The target is a DUF3168 domain-containing protein from Bacteroidales.

Target sequence: MDDDIYPRAIRHIDLWNHNVEFIEQEDAWARPAVFVEFGPIEWEPFKCGCYRGRGNVVIHTVTDWMEGRHDRAFALSDAVVGALDGLCGAGFSGLTLLQTQTNHNHEDILENLDTFTVRYLREV

Starting binder: GRREHLRRLAEAFARLFEELKDRLTPLEIFRTLVLEVLVEVAVAGRPPEEIERAKREIRREYLRGVRARRARRAAR

Here is the predicted structure of the unmutated complex.
Amino acid sequence: MDDDIYPRAIRHIDLWNHNVEFIEQEDAWARPAVFVEFGPIEWEPFKCGCYRGRGNVVIHTVTDWMEGRHDRAFALSDAVVGALDGLCGAGFSGLTLLQTQTNHNHEDILENLDTFTVRYLREV
Amino acid sequence: GRREHLRRLAEAFARLFEELKDRLTPLEIFRTLVLEVLVEVAVAGRPPEEIERAKREIRREYLRGVRARRARRAAR
Repeated sequence: MDDDIYPRAIRHIDLWNHNVEFIEQEDAWARPAVFVEFGPIEWEPFKCGCYRGRGNVVIHTVTDWMEGRHDRAFALSDAVVGALDGLCGAGFSGLTLLQTQTNHNHEDILENLDTFTVRYLREV
Repeated sequence: GRREHLRRLAEAFARLFEELKDRLTPLEIFRTLVLEVLVEVAVAGRPPEEIERAKREIRREYLRGVRARRARRAAR
């Protein structure tokens, strides 16, 4: 019960496929939901046999619209940012918050978009 | 606290990377790590006895979506 109203009570995670735009056509998914959009990667040569890449990752955080309770949506966005900012590993680095945006294009939901830039390294 | 949580998250990611490096490309590993971080965010604050079940349920729904998207792509 309490986890349904806390910011970190994500119920659904999936890859982004315009899910908010087509919410009336899709099977119901539980909220809060998080959708991950892996944007295009721009590659350039970097030393013989290697490429550097740059791209964005957009995290769509979708919550129910609740008058007077916008803090829930922002707290969830903050938790997502806190977990992802600075994430690095083999072949990628610099997952860095670039932009946060809030959309209220449907009367019953709120969508926060956190855009990160990330750098990649690829060996051929 | 949060420092301990972040440390546990980092340790889990190191183990996940070692398990996957021979099976997946670096880009696939990156995408898996992002999703696993989000799973950890999703279960943060839940009672400890519920965490592993909650993770399994969230992952199961994600994998069902992956299979559905593969099926749609194959049908085209």

Every structure and binding outcome here is a computed prediction, and nothing has been measured.

## A44I

What does A44I, in a binder loop, do to the starting design?

Predicted affinity decreases. A44 only grazes target R8, and the isoleucine variant cannot be placed reliably on the target, so the contacts leave the loss unexplained. The start remains the working design.

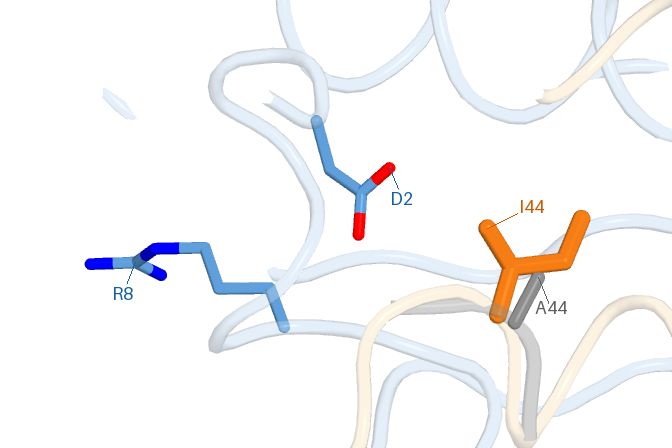
A44I beside target D2 and R8, with the old side chain gray, the new one orange and target residues blue. In every panel, a dashed line is a polar contact in that particular model; some don't hold up in repeat predictions, and the text doesn't count them.

## L38H

How does the binder respond to L38H in helix 2?

Predicted affinity decreases sharply. L38 rests against target V34 and V80, while the variant has no dependable binding position. Histidine's polar ring is probably a poor match for these hydrophobic side chains. Leucine stays.

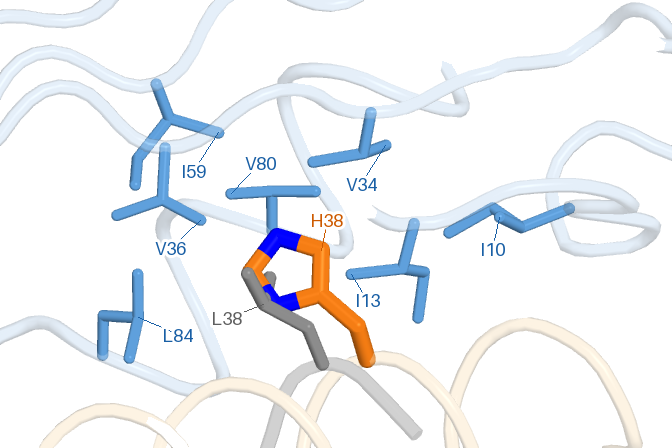
L38H laid onto the earlier design's pose, among target residues including V34, V80 and L84.

## A42E

What happens when A42E adds a negative charge to helix 2?

There is a large decrease in predicted affinity. A42 lies against target I10, and the glutamate variant's placement is uncertain. Holding a charge against a nonpolar side chain is likely costly, and the edit is dropped.

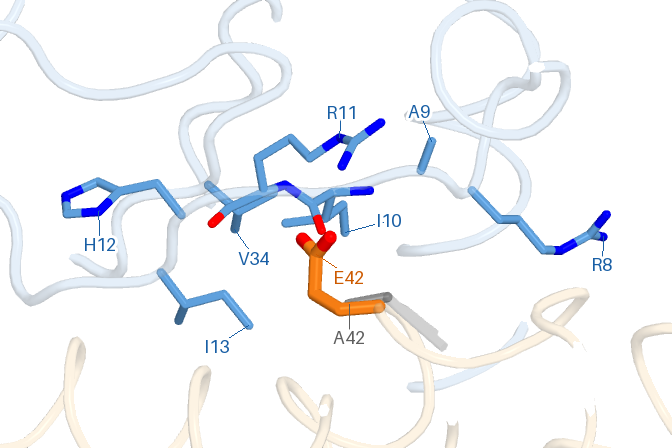
A42E laid onto the earlier design's pose, near target R8, I10, R11 and I13.

## A42L

What about a hydrophobic replacement, A42L?

Predicted affinity is about unchanged. Leucine keeps the contact with target I10 and also reaches V34 and V80. The binder shifts: its L35, L38 and V39 gain target L15, L84 and I13, respectively, while its F30, L33 and V37 lose target F38, F92 and L84. These gains and losses may cancel. The working design keeps A42.

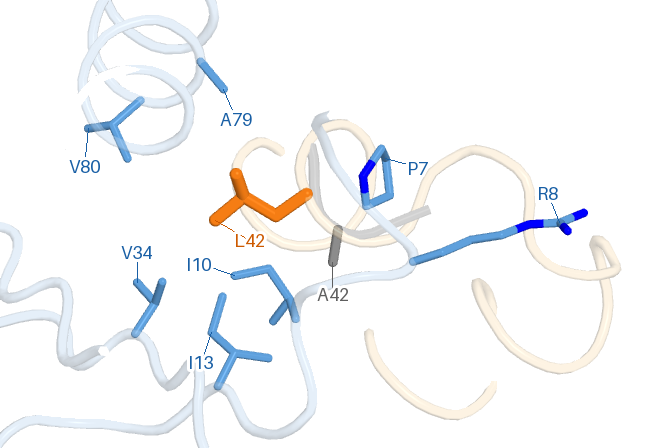
A42L with nearby target residues, including I10, V34 and V80.

## R31L

What follows when R31L removes a charge from helix 2?

Predicted affinity decreases steeply. R31 lies against target F38, and no clear binding arrangement emerges with leucine. Arginine's reach and flat, charged tip may suit that aromatic ring in a way a shorter, branched side chain cannot. R31 is retained.

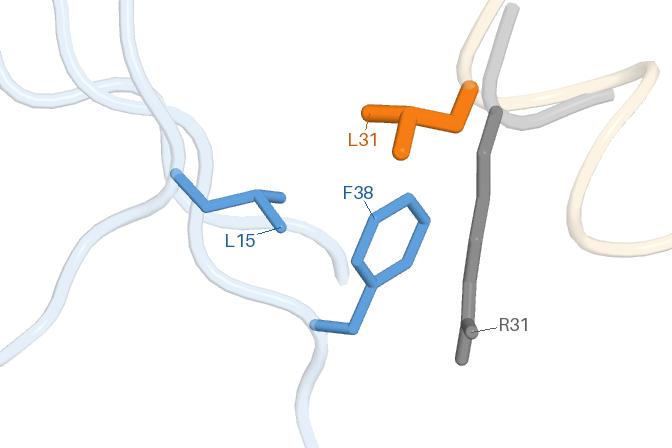
R31L beside target L15 and F38.

## A42Q

How does the polar but uncharged A42Q fare in helix 2?

It greatly decreases predicted affinity and is set aside. The model cannot say what replaces alanine's contact with target I10. Since leucine is tolerated and glutamine and glutamate are not, polarity is a likelier problem than size or charge alone.

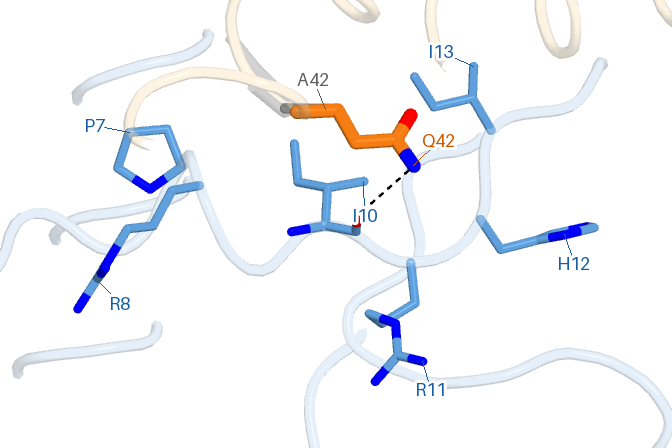
A42Q near target residues including R8, I10 and I13.

## F30M and A42F

What comes of pairing F30M with A42F in helix 2?

Together they decrease predicted affinity, and neither is kept. F30 sits in a hydrophobic patch formed by target F38, V57, F92, L95, V118 and Y120, while A42 meets target I10. The variant's contacts are uncertain. Methionine may fill the patch less well, or phenylalanine may crowd position 42, but the effects cannot be separated.

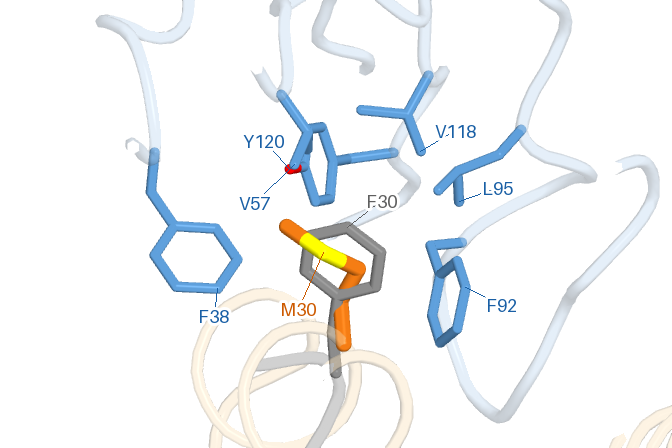
F30M among target F38, V57, F92, L95, V118 and Y120.

## A42D

Does a shorter acid, A42D, behave differently from glutamate?

No, predicted affinity again decreases sharply. Alanine's contact with target I10 gives way to an unresolved arrangement. The result supports the inference that this part of helix 2 needs a nonpolar side chain, and alanine remains.

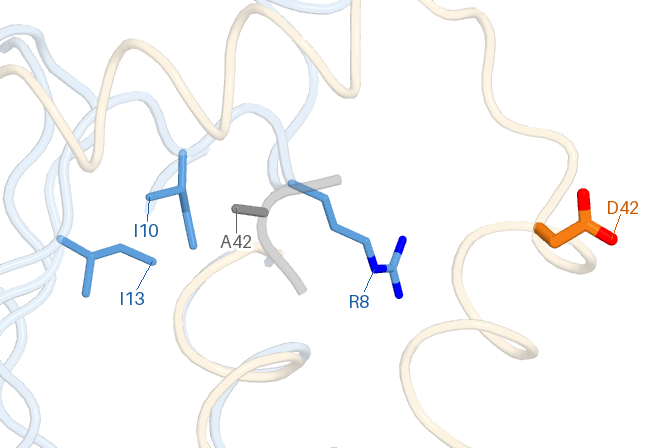
A42D laid onto the earlier design's pose, beside target R8, I10 and I13.

## L38S

What does a small polar residue do in helix 2, as in L38S?

Predicted affinity decreases by a wide margin. The variant has no trustworthy pose, but serine would probably leave a gap where leucine covers target V34 and V80. As with histidine, the loss of hydrophobic packing is a plausible cause. The edit is discarded.

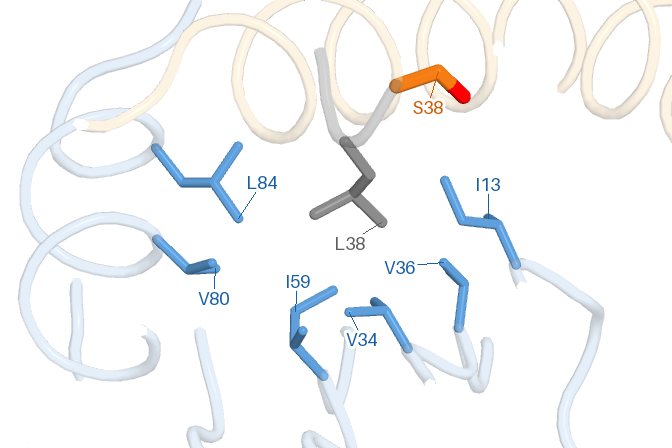
L38S among target residues including V34, V36, V80 and L84.

## R31F and R69Q

What is the effect of R31F in helix 2 together with R69Q in helix 3?

The pair brings a large decrease in predicted affinity. In the working design, R31 contacts target F38 and R69 forms a salt bridge with target D14. The variant cannot be positioned with confidence. Glutamine lacks the charge for that bridge, and R31L suggests that position 31 is sensitive, but either edit or both could be responsible. Both arginines stay.

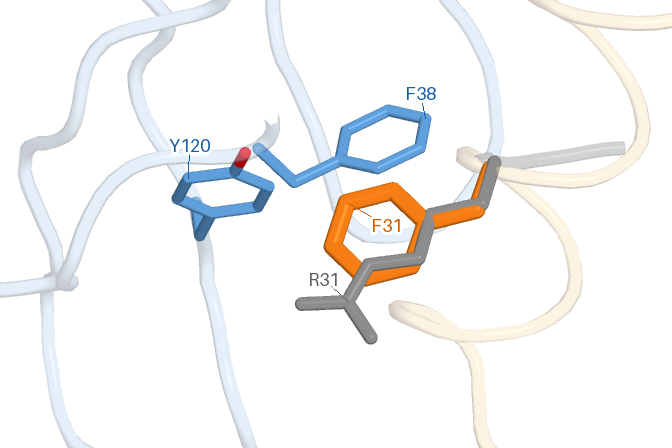
R31F beside target F38 and Y120.

## K21G

How does K21G in helix 1 affect the design?

Predicted affinity decreases, so lysine is kept. K21 has no consistent target contact and the variant's pose is unclear, so contacts offer no explanation. Glycine's flexibility may destabilize the helix.

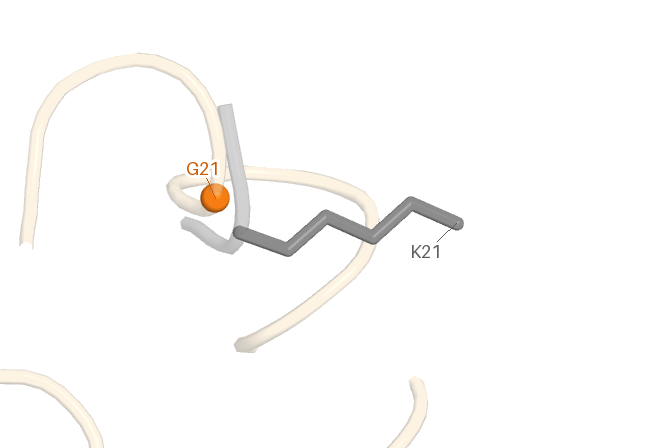
K21G, with no target residue close enough to be drawn.

## L9A and F13Y

What happens when helix 1 takes both L9A and F13Y?

Predicted affinity increases, and this variant becomes the working design. Binder position 9 has no consistent target contact before or after. F13 has none either, but Y13 brushes target G89 and A90. Elsewhere, binder V41 gains target A79 and binder P47 gains target Y6. Tyrosine's hydroxyl may suit the backbone of the target loop, although neither edit can be credited alone.

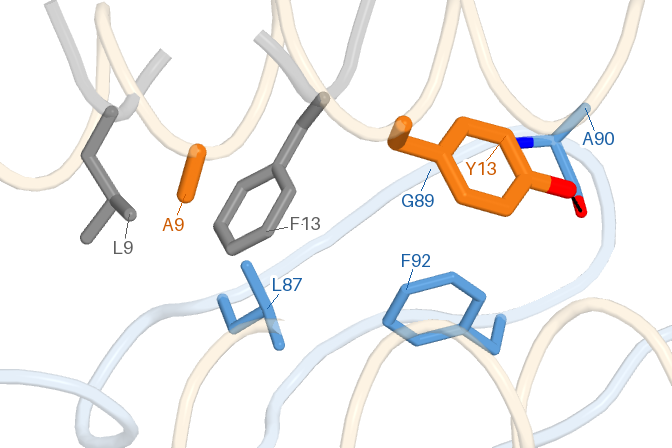
F13Y and L9A with target L87, G89, A90 and F92.

## L38I

Does moving the side chain's branch point matter, as in L38I in helix 2?

Predicted affinity hardly moves. In the working design L38 contacts target V80, whereas isoleucine meets target I13, V34 and L84. As the pose shifts, binder P26 gains target F92 and binder V37 gains target L87, but binder F30 loses target F38, V57 and Y120. Set beside histidine and serine, this suggests that hydrophobicity matters more here than exact shape. L38 stays.

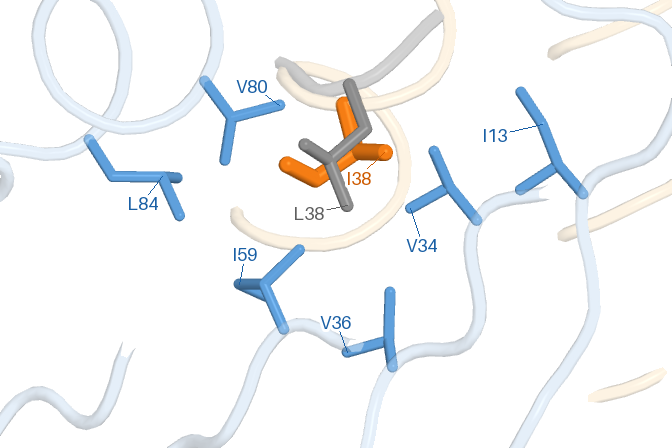
L38I among target residues including I13, V34, V80 and L84.

## V43Y

What does V43Y do at the end of helix 2?

It increases predicted affinity and is carried forward. Valine makes no lasting target contact, while tyrosine lies against target R8, plausibly because an aromatic ring pairs well with arginine's charged group. Binder F30 also trades target F38, V57 and Y120 for L87 and C88, and binder V37 gains target L87, so the benefit may not be purely local.

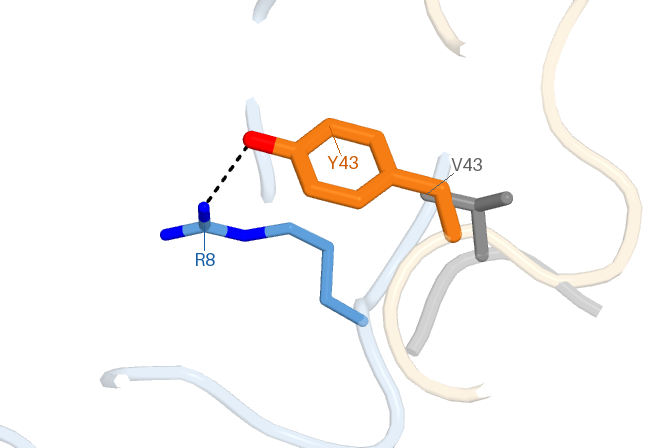
V43Y beside target R8.

## I58D

How does helix 3 take the charged replacement I58D?

Predicted affinity decreases greatly. I58 rests on target I13, whereas aspartate finds no regular partner. Contacts change elsewhere too: binder H5 gains target A83 and binder Y13 hydrogen bonds to the backbone of target A90, while binder F30 and V37 lose target L87. Losing a hydrophobic contact and introducing a charge probably outweigh the gains. The working design keeps I58.

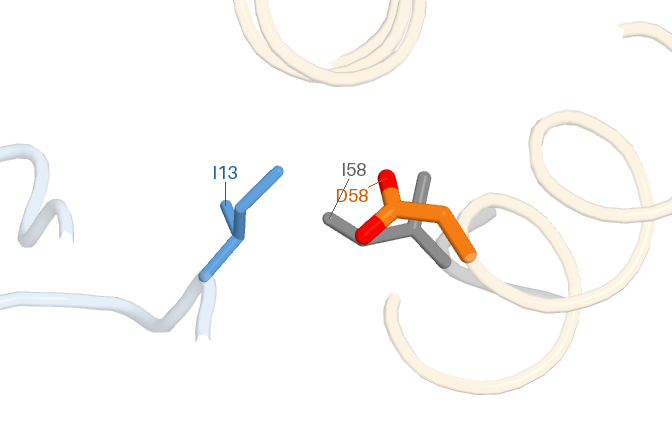
I58D beside target I13.

## V37M

What results from lengthening a helix 2 side chain with V37M?

An increase in predicted affinity makes this the working design. V37 contacts target A83, L84 and L87, while methionine in this variant holds only L84, so its own contacts do not explain the gain. Binder H5 now meets target A83 and hydrogen bonds to the backbone of target G82, and binder Y13 bonds to the backbone of target A90. Binder F30 and L33 lose target L87. Methionine, being flexible and better suited to a helix than valine, may let the binder settle more favorably.

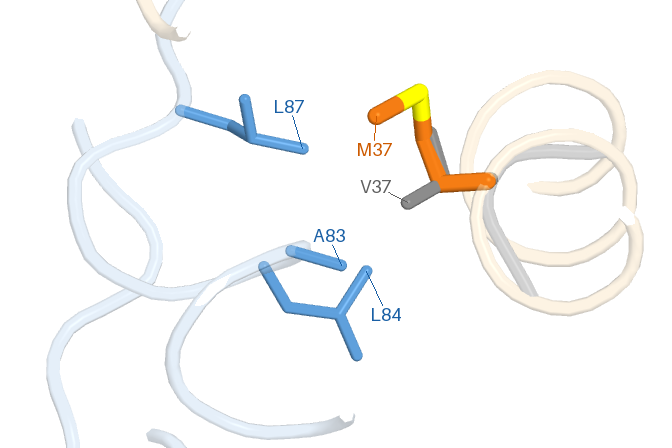
V37M with target A83, L84 and L87.

## L33F

What happens when L33F puts an aromatic ring into helix 2?

Predicted affinity increases, and the edit is kept. L33 only skims target L87 and F92, while phenylalanine sits firmly against L87. The larger ring probably fills space beside this hydrophobic loop residue.

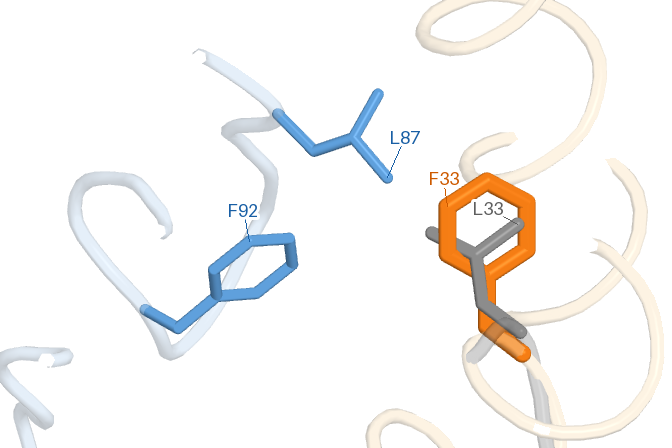
L33F beside target L87 and F92.

## The resulting design

The best design overall carries L9A, F13Y, L33F, V37M and V43Y, and its predicted affinity is far higher than that of the start.

Final binder: GRREHLRRAAEAYARLFEELKDRLTPLEIFRTFVLEMLVEVAYAGRPPEEIERAKREIRREYLRGVRARRARRAAR

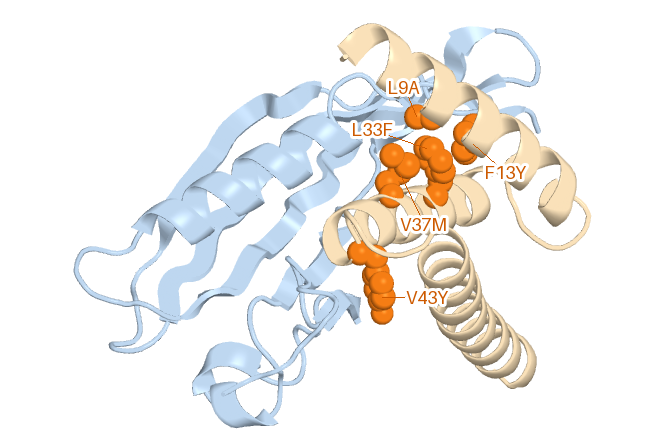
The final complex, with the target pale blue, the binder pale orange and side chains that differ from the start as orange spheres.

## What the predictions favor

The predictions favor a largely hydrophobic face on helix 2. In the confidently modelled final interface, binder F30 sits among target V57, F92, L95 and Y120, with binder L27, V34 and L35 covering nearby strand residues. Phenylalanine is preferred to leucine at 33, against target L87, and methionine to valine at 37, against target A83 and L84. Binder position 38 accepts leucine or isoleucine, and position 42, facing target I10, accepts alanine or leucine. Position 31 is the exception, favoring arginine against target F38.

Around this core, the predictions favor keeping binder I58 on target I13. Helix 1 supplies hydrogen bonds to the target backbone, from H5 to G82 and A83 and from Y13 to A90, though Y13 is only tested together with L9A. Tyrosine is favored at binder position 43, even though its contact with target R8 does not persist in the final model.

The changes to avoid in the binder are polar or acidic side chains at 38 and 42, aspartate at 58, leucine in place of R31, and glycine at 21, where predicted affinity decreases even though the original lysine has no regular target partner.